Nanobody variants against a DUF4911 domain-containing protein

The starting design is a 121-residue nanobody modelled against a DUF4911 domain-containing protein from Aminobacterium, possibly a single domain of it. All structures and binding effects described here are computed, not measured. Numbering runs sequentially along each chain and follows no antibody scheme.

Target: MKQVIDPKDMTQFVLSTEPASIVLISWIVSEYDGIGFIRTDDPQKGIISLFSPQERTKEAHLLVKKLSEEGIPVKIEEIVEYEKREEDQEE

Starting design: QVQLQESGGGLVQPGGSLRLSCAASGFRRGVTTESWVRQAPGEGREWVSTIFVKSGDTYYADSVEGRFTIARDNVKNTLYLLMDSLKSDDTAVYYCARLKPGRGLRQKSYWGQGTQVTVSS

Folding the sequences together gives this model.
């Protein structure tokens, strides 16, 4: 049985940061109800993703800007949309 | 195979304007965003701007916000970057990219060959 986190209607911000900052960023994001959640994609290289509901993409973008302005070394590498896999619907 | 071709770069004076174009032959299923990135000599790649294919929503890096405009012509399947108030710091090779949803920076993306923009001081 497959265990899958399958966020629908989400925007993914691919971020690069220092590995030591990952926990702080995750904690800060968790304090903003409904803004989204963090997935660590490569902890050694400091690559993480912020997943935000599509309707809150602007707010999530502003949060990332605020983190950088406050001195947390974070950069946006990509902004992409998350799509549900076709397989979940038909099989 | 997706083929992307950037054009419109050149040499301009500070304060000048350019329009970059990115023509694509063929669409790949699953592309949801299109982006411009740039790379100056000796630097890593820097994200510049992204447009969402379905909604048309746009996002910009702080360094270019207010000066650059990303736009898409759906009839011609062409992505544009309109660049105003150019500065020497904007000197770079500019690449367009088409991006699929994924995990981290290793997700599939399609890049062109790049077009050089040089802003002489």
């Amino acid at each position: 049985m497959k265990q899958v986190i399958d966020p629908k209607d989400m925007t993914q911000f691919v971020l690069s940061t220092e590995p030591a900052s990952i926990v702080l960023i995750s904690w800060i994001v968790s304090e903003y109800d409904g803004i989204g959640f963090i997935r660590t994609d490569d902890p050694q290289k400091g690559i993480i993703s912020l997943f935000s509901p599509q309707e809150r993409t602007k707010e999530a973008h502003l949060l990332v800007k605020k983190l950088s302005e406050e001195g947390i070394p974070v950069k946006i590498e990509e902004i992409v949309e998350y799509e549900k896999r076709e397989e979940d619907q038909e099989e | 195979q997706v083929q992307l071709q950037e054009s419109g770069g050149g040499l301009v004076q500070p304060g000048g304007s350019l329009r970059l174009s990115c023509a694509a032959s063929g669409f790949r299923r699953g592309v949801t965003t299109e982006s411009w990135v740039r790379q100056a000599p000796g630097e890593g790649r820097e994200w510049v701007s992204t447009i969402f294919v379905k909604s048309g929503d746009t996002y910009y890096a702080d360094s270019v916000e207010g000066r650059f405009t990303i736009a898409r012509d759906n009839v011609k399947n062409t992505l544009y970057l309109l660049m105003d108030s150019l500065k020497s710091d904007d000197t770079a090779v500019y690449y367009c990219a088409r991006l699929k949803p994924g995990r981290g920076l290793r997700q599939k993306s399609y890049w062109g060959q790049g077009t050089q923009v040089t802003v002489s001081s």

The nanobody sits along the target strand running from I76 to Y82. In CDR1, T32 meets target E81 and E83, and T33 rests on target V80. Framework W47 covers target I76, E77 and I79, while T50, F52 and Y59 of CDR2 gather around the same I79. In CDR3, P101 touches target Y82 and E83, and L105 touches target E78. Framework D62 and E65 form salt bridges with K65 on a target helix.

Each candidate is made from, and compared with, the parent sequence, meaning the best design so far.

1. The mutation T33A trims the CDR1 threonine that rests on target V80. Predicted affinity falls sharply, and the parent sequence stands. The candidate cannot be placed reliably on the target, which suggests that the threonine's hydroxyl, methyl or both help seat the loop.

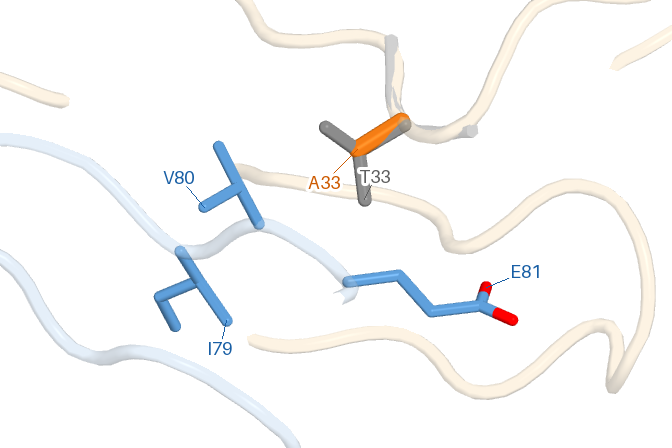
T33A, laid onto the parent's pose near target I79, V80 and E81, with the old side chain gray, the new one orange and target residues blue. In every panel, a dashed line is a polar contact in that particular model; only those that persist from model to model count as bonds in the text.

2. This candidate combines L99V and Q107Y in CDR3, where L99 only grazes target E78 and V80 and Q107 has no lasting contact. It is expected to be a much stronger binder and becomes the parent sequence. V99 lies against target V80, Y107 covers target Q12, V14, E78 and V80, and binder Y107 and S109 both hydrogen-bond to target E78. The ring plausibly buries the target's valines, although neither mutation is tested alone.

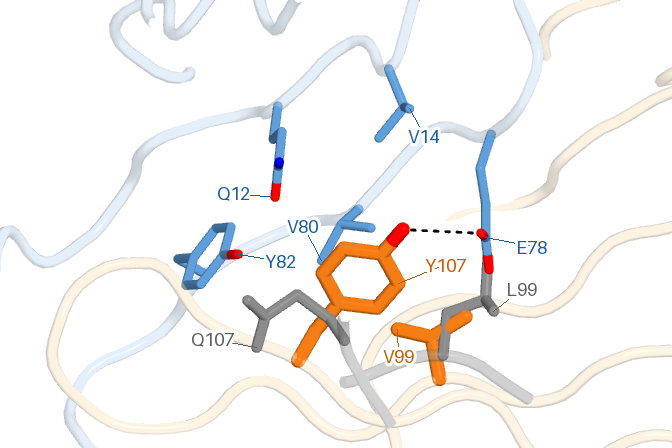
L99V and Q107Y, with the old binder laid onto the new pose, beside target Q12, V14, E78, V80 and Y82.

3. R28I replaces a CDR1 arginine that makes no consistent contact with the target. The mutation is computed to be favorable and is carried forward with V99 and Y107. I28 also stays off the target, but binder T33 moves its hydrogen bond from the backbone of target E81 to that of I79 and now presses against both residues. Binder F52 loses contact with target T57, and Y107 loses its bond to target E78. The benefit appears indirect, and the contacts do not establish its cause.

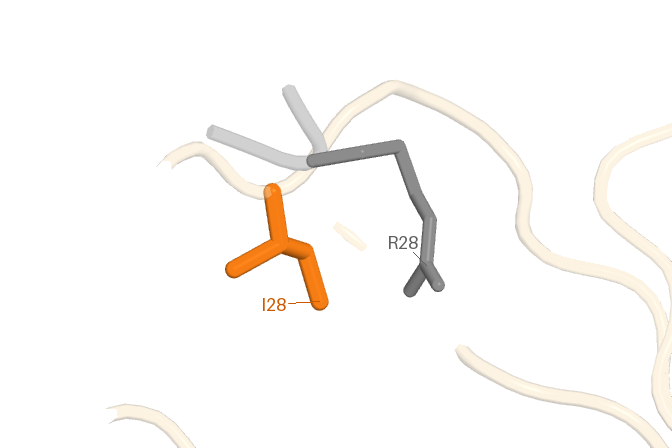
R28I, with the old binder laid onto the new pose and no target residue near enough to draw.

4. F52Y adds a hydroxyl to the CDR2 ring that lies against target T11, I79 and E81. It is predicted to be highly damaging and is not kept. Y52 hydrogen-bonds to target T11 and still touches I79 and E81. The new bond may fail to repay the cost of taking a polar group out of water.

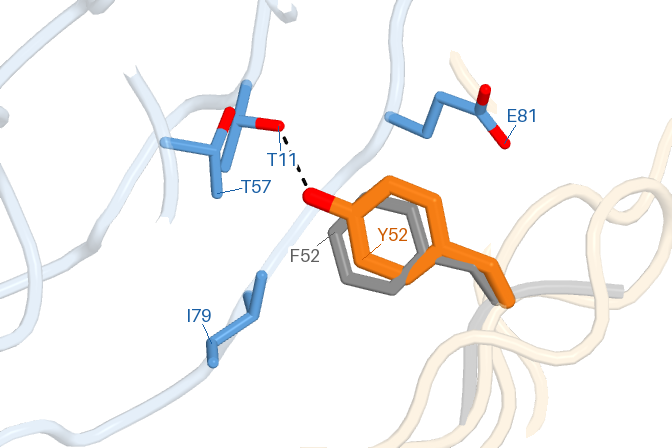
F52Y beside target T11, T57, I79 and E81.

5. In CDR2, Y59G removes the side chain that leans on target helix residues T57, K58 and H61. The mutation is expected to hurt severely, so Y59 stays. Glycine makes no lasting contact, probably leaving the helix uncovered and perhaps loosening the binder's backbone.

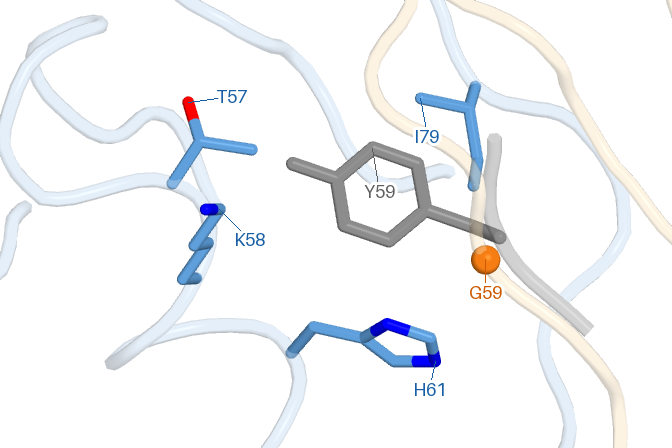
Y59G near target T57, K58, H61 and I79.

6. Y107F takes the hydroxyl off the CDR3 ring covering target Q12, V14 and V80. The change is predicted to be tolerated, with essentially no gain or loss, and the parent sequence keeps tyrosine. F107 touches the same residues, implying that the ring matters here and the hydroxyl is dispensable.

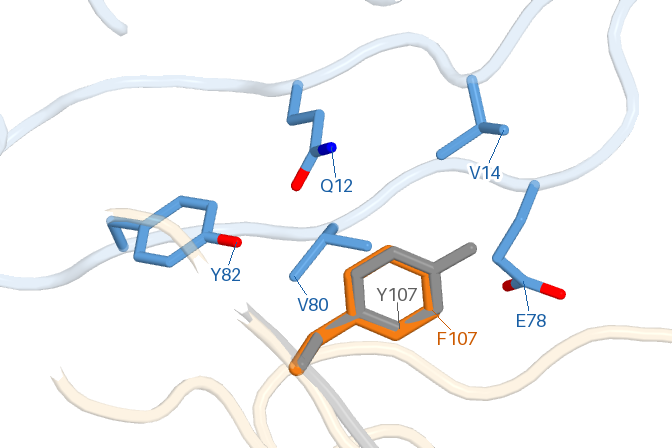
Y107F with target Q12, V14, E78, V80 and Y82.

7. Here F52Y is paired with R106Y in CDR3. In the parent, F52 contacts target T11, I79 and E81, and R106 makes a backbone hydrogen bond to target Y82. Predicted affinity falls steeply, and neither mutation is retained. Y52 again bonds to target T11, while Y106 preserves the backbone bond and reaches target R39. Given candidate 4, F52Y could account for the loss, and the extra contact brings no evident rescue.

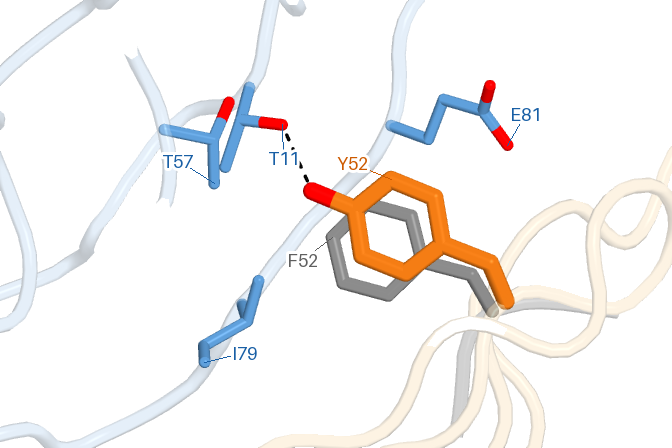
F52Y in this candidate, among target T11, T57, I79 and E81.

8. F52Q and R106Q put glutamine in place of both the ring on target T11, I79 and E81 and the arginine bonded to target Y82. The pair is computed to be strongly unfavorable and is set aside. Q52 touches only target E81, Q106 keeps the backbone bond, and binder R103 comes near the like-charged target R85. Lost aromatic packing is a likely cause, with repulsion possibly adding to it, but the mutations' effects are not separated.

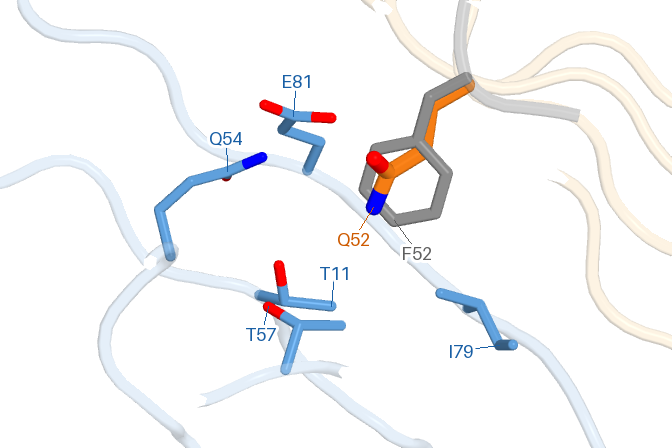
F52Q near target T11, Q54, T57, I79 and E81.

9. At the base of CDR3, A97Y enlarges an alanine that just brushes target E78. The candidate is expected to be a weaker binder, and A97 remains. Y97 lies on target E78 and hydrogen-bonds to the backbone of target E77. These added contacts do not explain the decline, though a large ring may be hard to accommodate here.

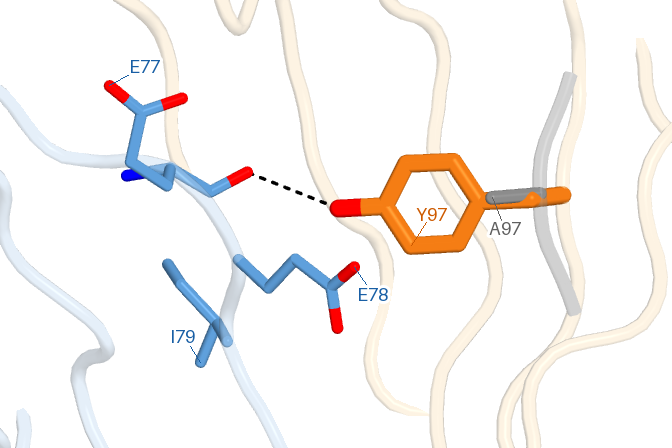
A97Y beside target E77, E78 and I79.

10. R29H alters a CDR1 residue with no regular target partner, and Y59Q replaces the ring on target T57, K58 and H61. Together they are expected to hurt, leaving the parent sequence unchanged. H29 stays clear of the target, while Q59 touches and hydrogen-bonds to target H61 alone. Partial coverage of the helix would fit a smaller loss than with glycine, although R29H may contribute.

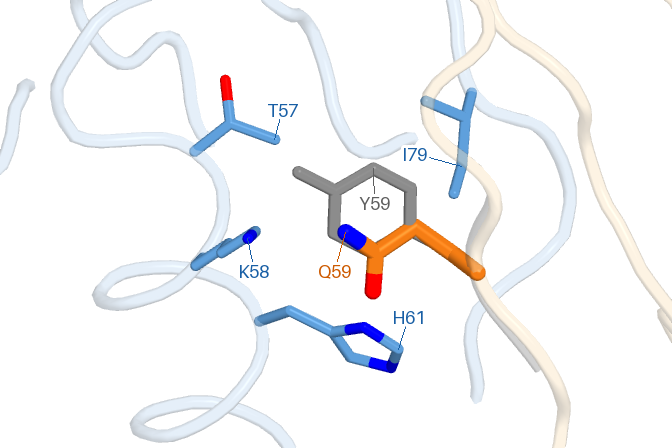
Y59Q with target T57, K58, H61 and I79.

11. T33I is combined with Y59F. The parent's T33 bonds to the backbone of target I79 and contacts I79, V80 and E81, while Y59 lies on target T57, K58 and H61. The combination is predicted to be very damaging and is dropped. No dependable binding arrangement emerges. The resemblance to T33A casts suspicion on position 33, but the effect of Y59F alone is unknown.

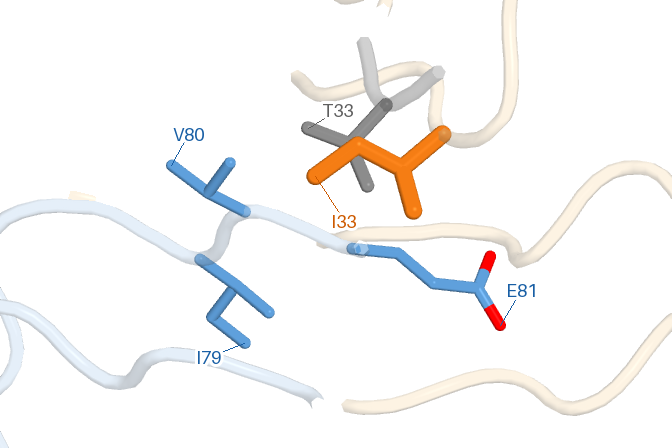
T33I near target I79, V80 and E81.

12. L105N and K substitution at the adjacent position, R106K, alter CDR3. L105 rests against target F51 and Y82 and makes backbone hydrogen bonds to target R39 and Y82, and R106 also makes one to Y82. Predicted affinity falls, so both parent residues stay. N105 touches target P7 and F51 and keeps the bond to Y82, but loses the packing there and the bond to R39. K106 only skims Y82, and binder T33 shifts its bond back to target E81. A looser hold around Y82 is a plausible cause, attributable only to the pair.

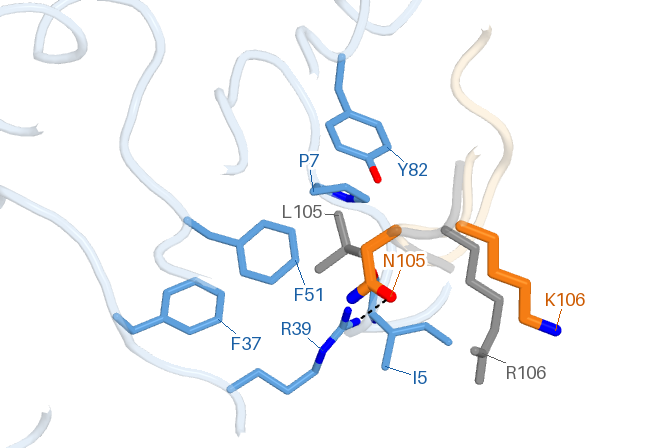
L105N and R106K among target I5, P7, F37, R39, F51 and Y82.

13. T50Y puts a ring in place of the small CDR2 side chain touching target I79. This is computed to be highly unfavorable, and T50 is retained. Y50 contacts target H61 as well as I79, but binder T33 loses its packing against target V80 and E81, and binder Y107 leaves target Q12. The bulk seems to disturb the fit elsewhere.

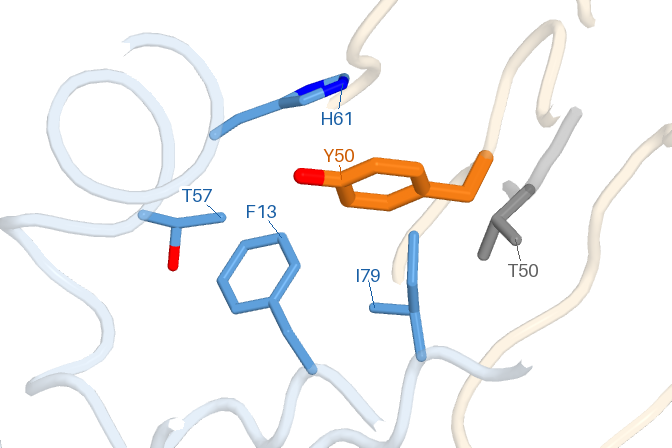
T50Y beside target F13, T57, H61 and I79.

14. T32H and T33V replace adjacent CDR1 threonines. T32 touches target E81 and bonds to its backbone, while T33 spans target I79 to E81 and bonds to the I79 backbone. A far weaker binder is expected, and the parent sequence stands. The model finds no convincing placement. Valine has nearly threonine's shape without its hydroxyl, so a lost hydrogen bond would fit every substitution at position 33, though T32H may share the blame.

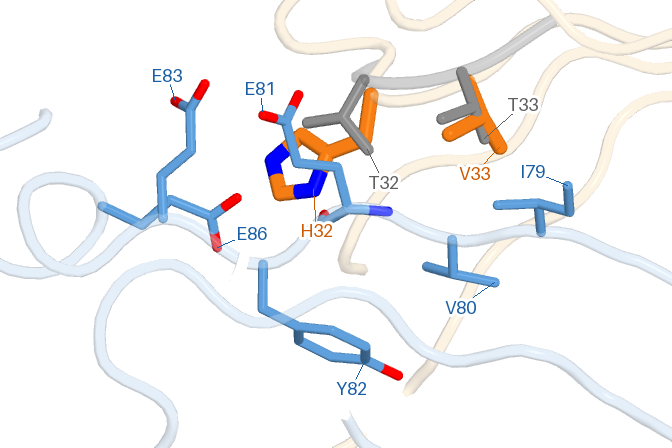
T32H and T33V, laid onto the parent's pose, near target I79, V80, E81, Y82, E83 and E86.

15. F52Q and Y107E exchange two rings for polar side chains, the first on target T11, I79 and E81 and the second on target Q12, V14 and V80. They are expected to hurt greatly and are not carried forward. The complex is too uncertain for contacts to be assigned. Both mutations remove nonpolar surface, and E107 might repel target E78, but their shares are unresolved.

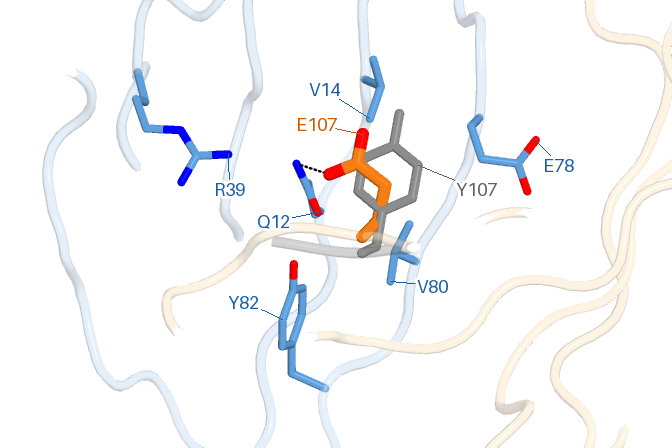
Y107E with target Q12, V14, R39, E78, V80 and Y82.

16. P101N replaces the CDR3 proline that contacts target Y82 and E86. Predicted affinity falls markedly, and proline is kept. N101 still touches Y82 and bonds to the backbone of target E83, but loses E86. Binder T33 again trades its bond to target I79 for one to E81 and packs less extensively. Proline's rigidity may hold the loop in a shape that asparagine cannot maintain.

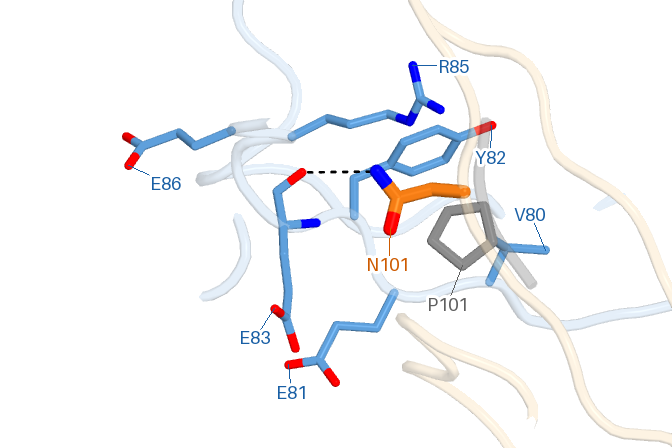
P101N near target V80, E81, Y82, E83, R85 and E86.

The best design overall is candidate 3, carrying R28I, L99V and Q107Y. Its interface is modelled with confidence, and its predicted affinity is far above that of the starting design.

Final design: QVQLQESGGGLVQPGGSLRLSCAASGFIRGVTTESWVRQAPGEGREWVSTIFVKSGDTYYADSVEGRFTIARDNVKNTLYLLMDSLKSDDTAVYYCARVKPGRGLRYKSYWGQGTQVTVSS

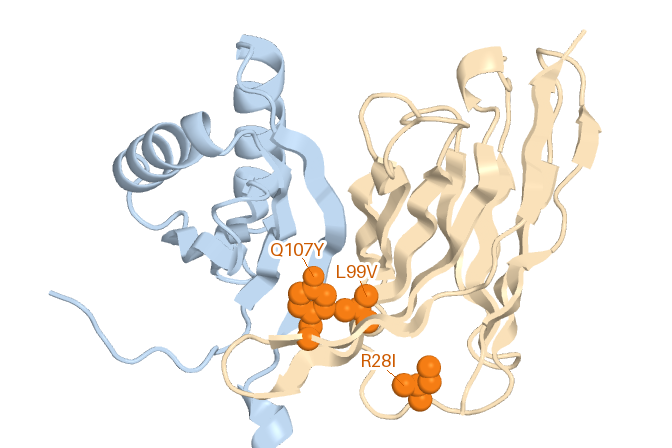
The final complex, with the target pale blue, the binder pale orange and the side chains changed by R28I, L99V and Q107Y as orange spheres.

The predictions favor a binder that covers the nonpolar side chains of the target's I76 to Y82 strand while hydrogen-bonding to its backbone. Binder T32 and T33 supply such bonds, with the clearest evidence for threonine at 33. Around target I79, the preferred design retains W47, a small residue at 50 and phenylalanine at 52. Target V14 and V80 suit tyrosine or phenylalanine at binder position 107, here accompanied by V99. Binder P101 and L105 flank target Y82, and Y59 covers the target helix beside the untested salt bridges from D62 and E65. Isoleucine is preferred to arginine at binder position 28, apparently indirectly.

The predictions disfavor replacing T33 or P101, adding polarity at 52, stripping the ring from 59 or 107, and forcing tyrosine into 50 or 97. Several weaker-scoring candidates gain a hydrogen bond, so on this surface a new polar contact appears to be worth less than preserving the fit.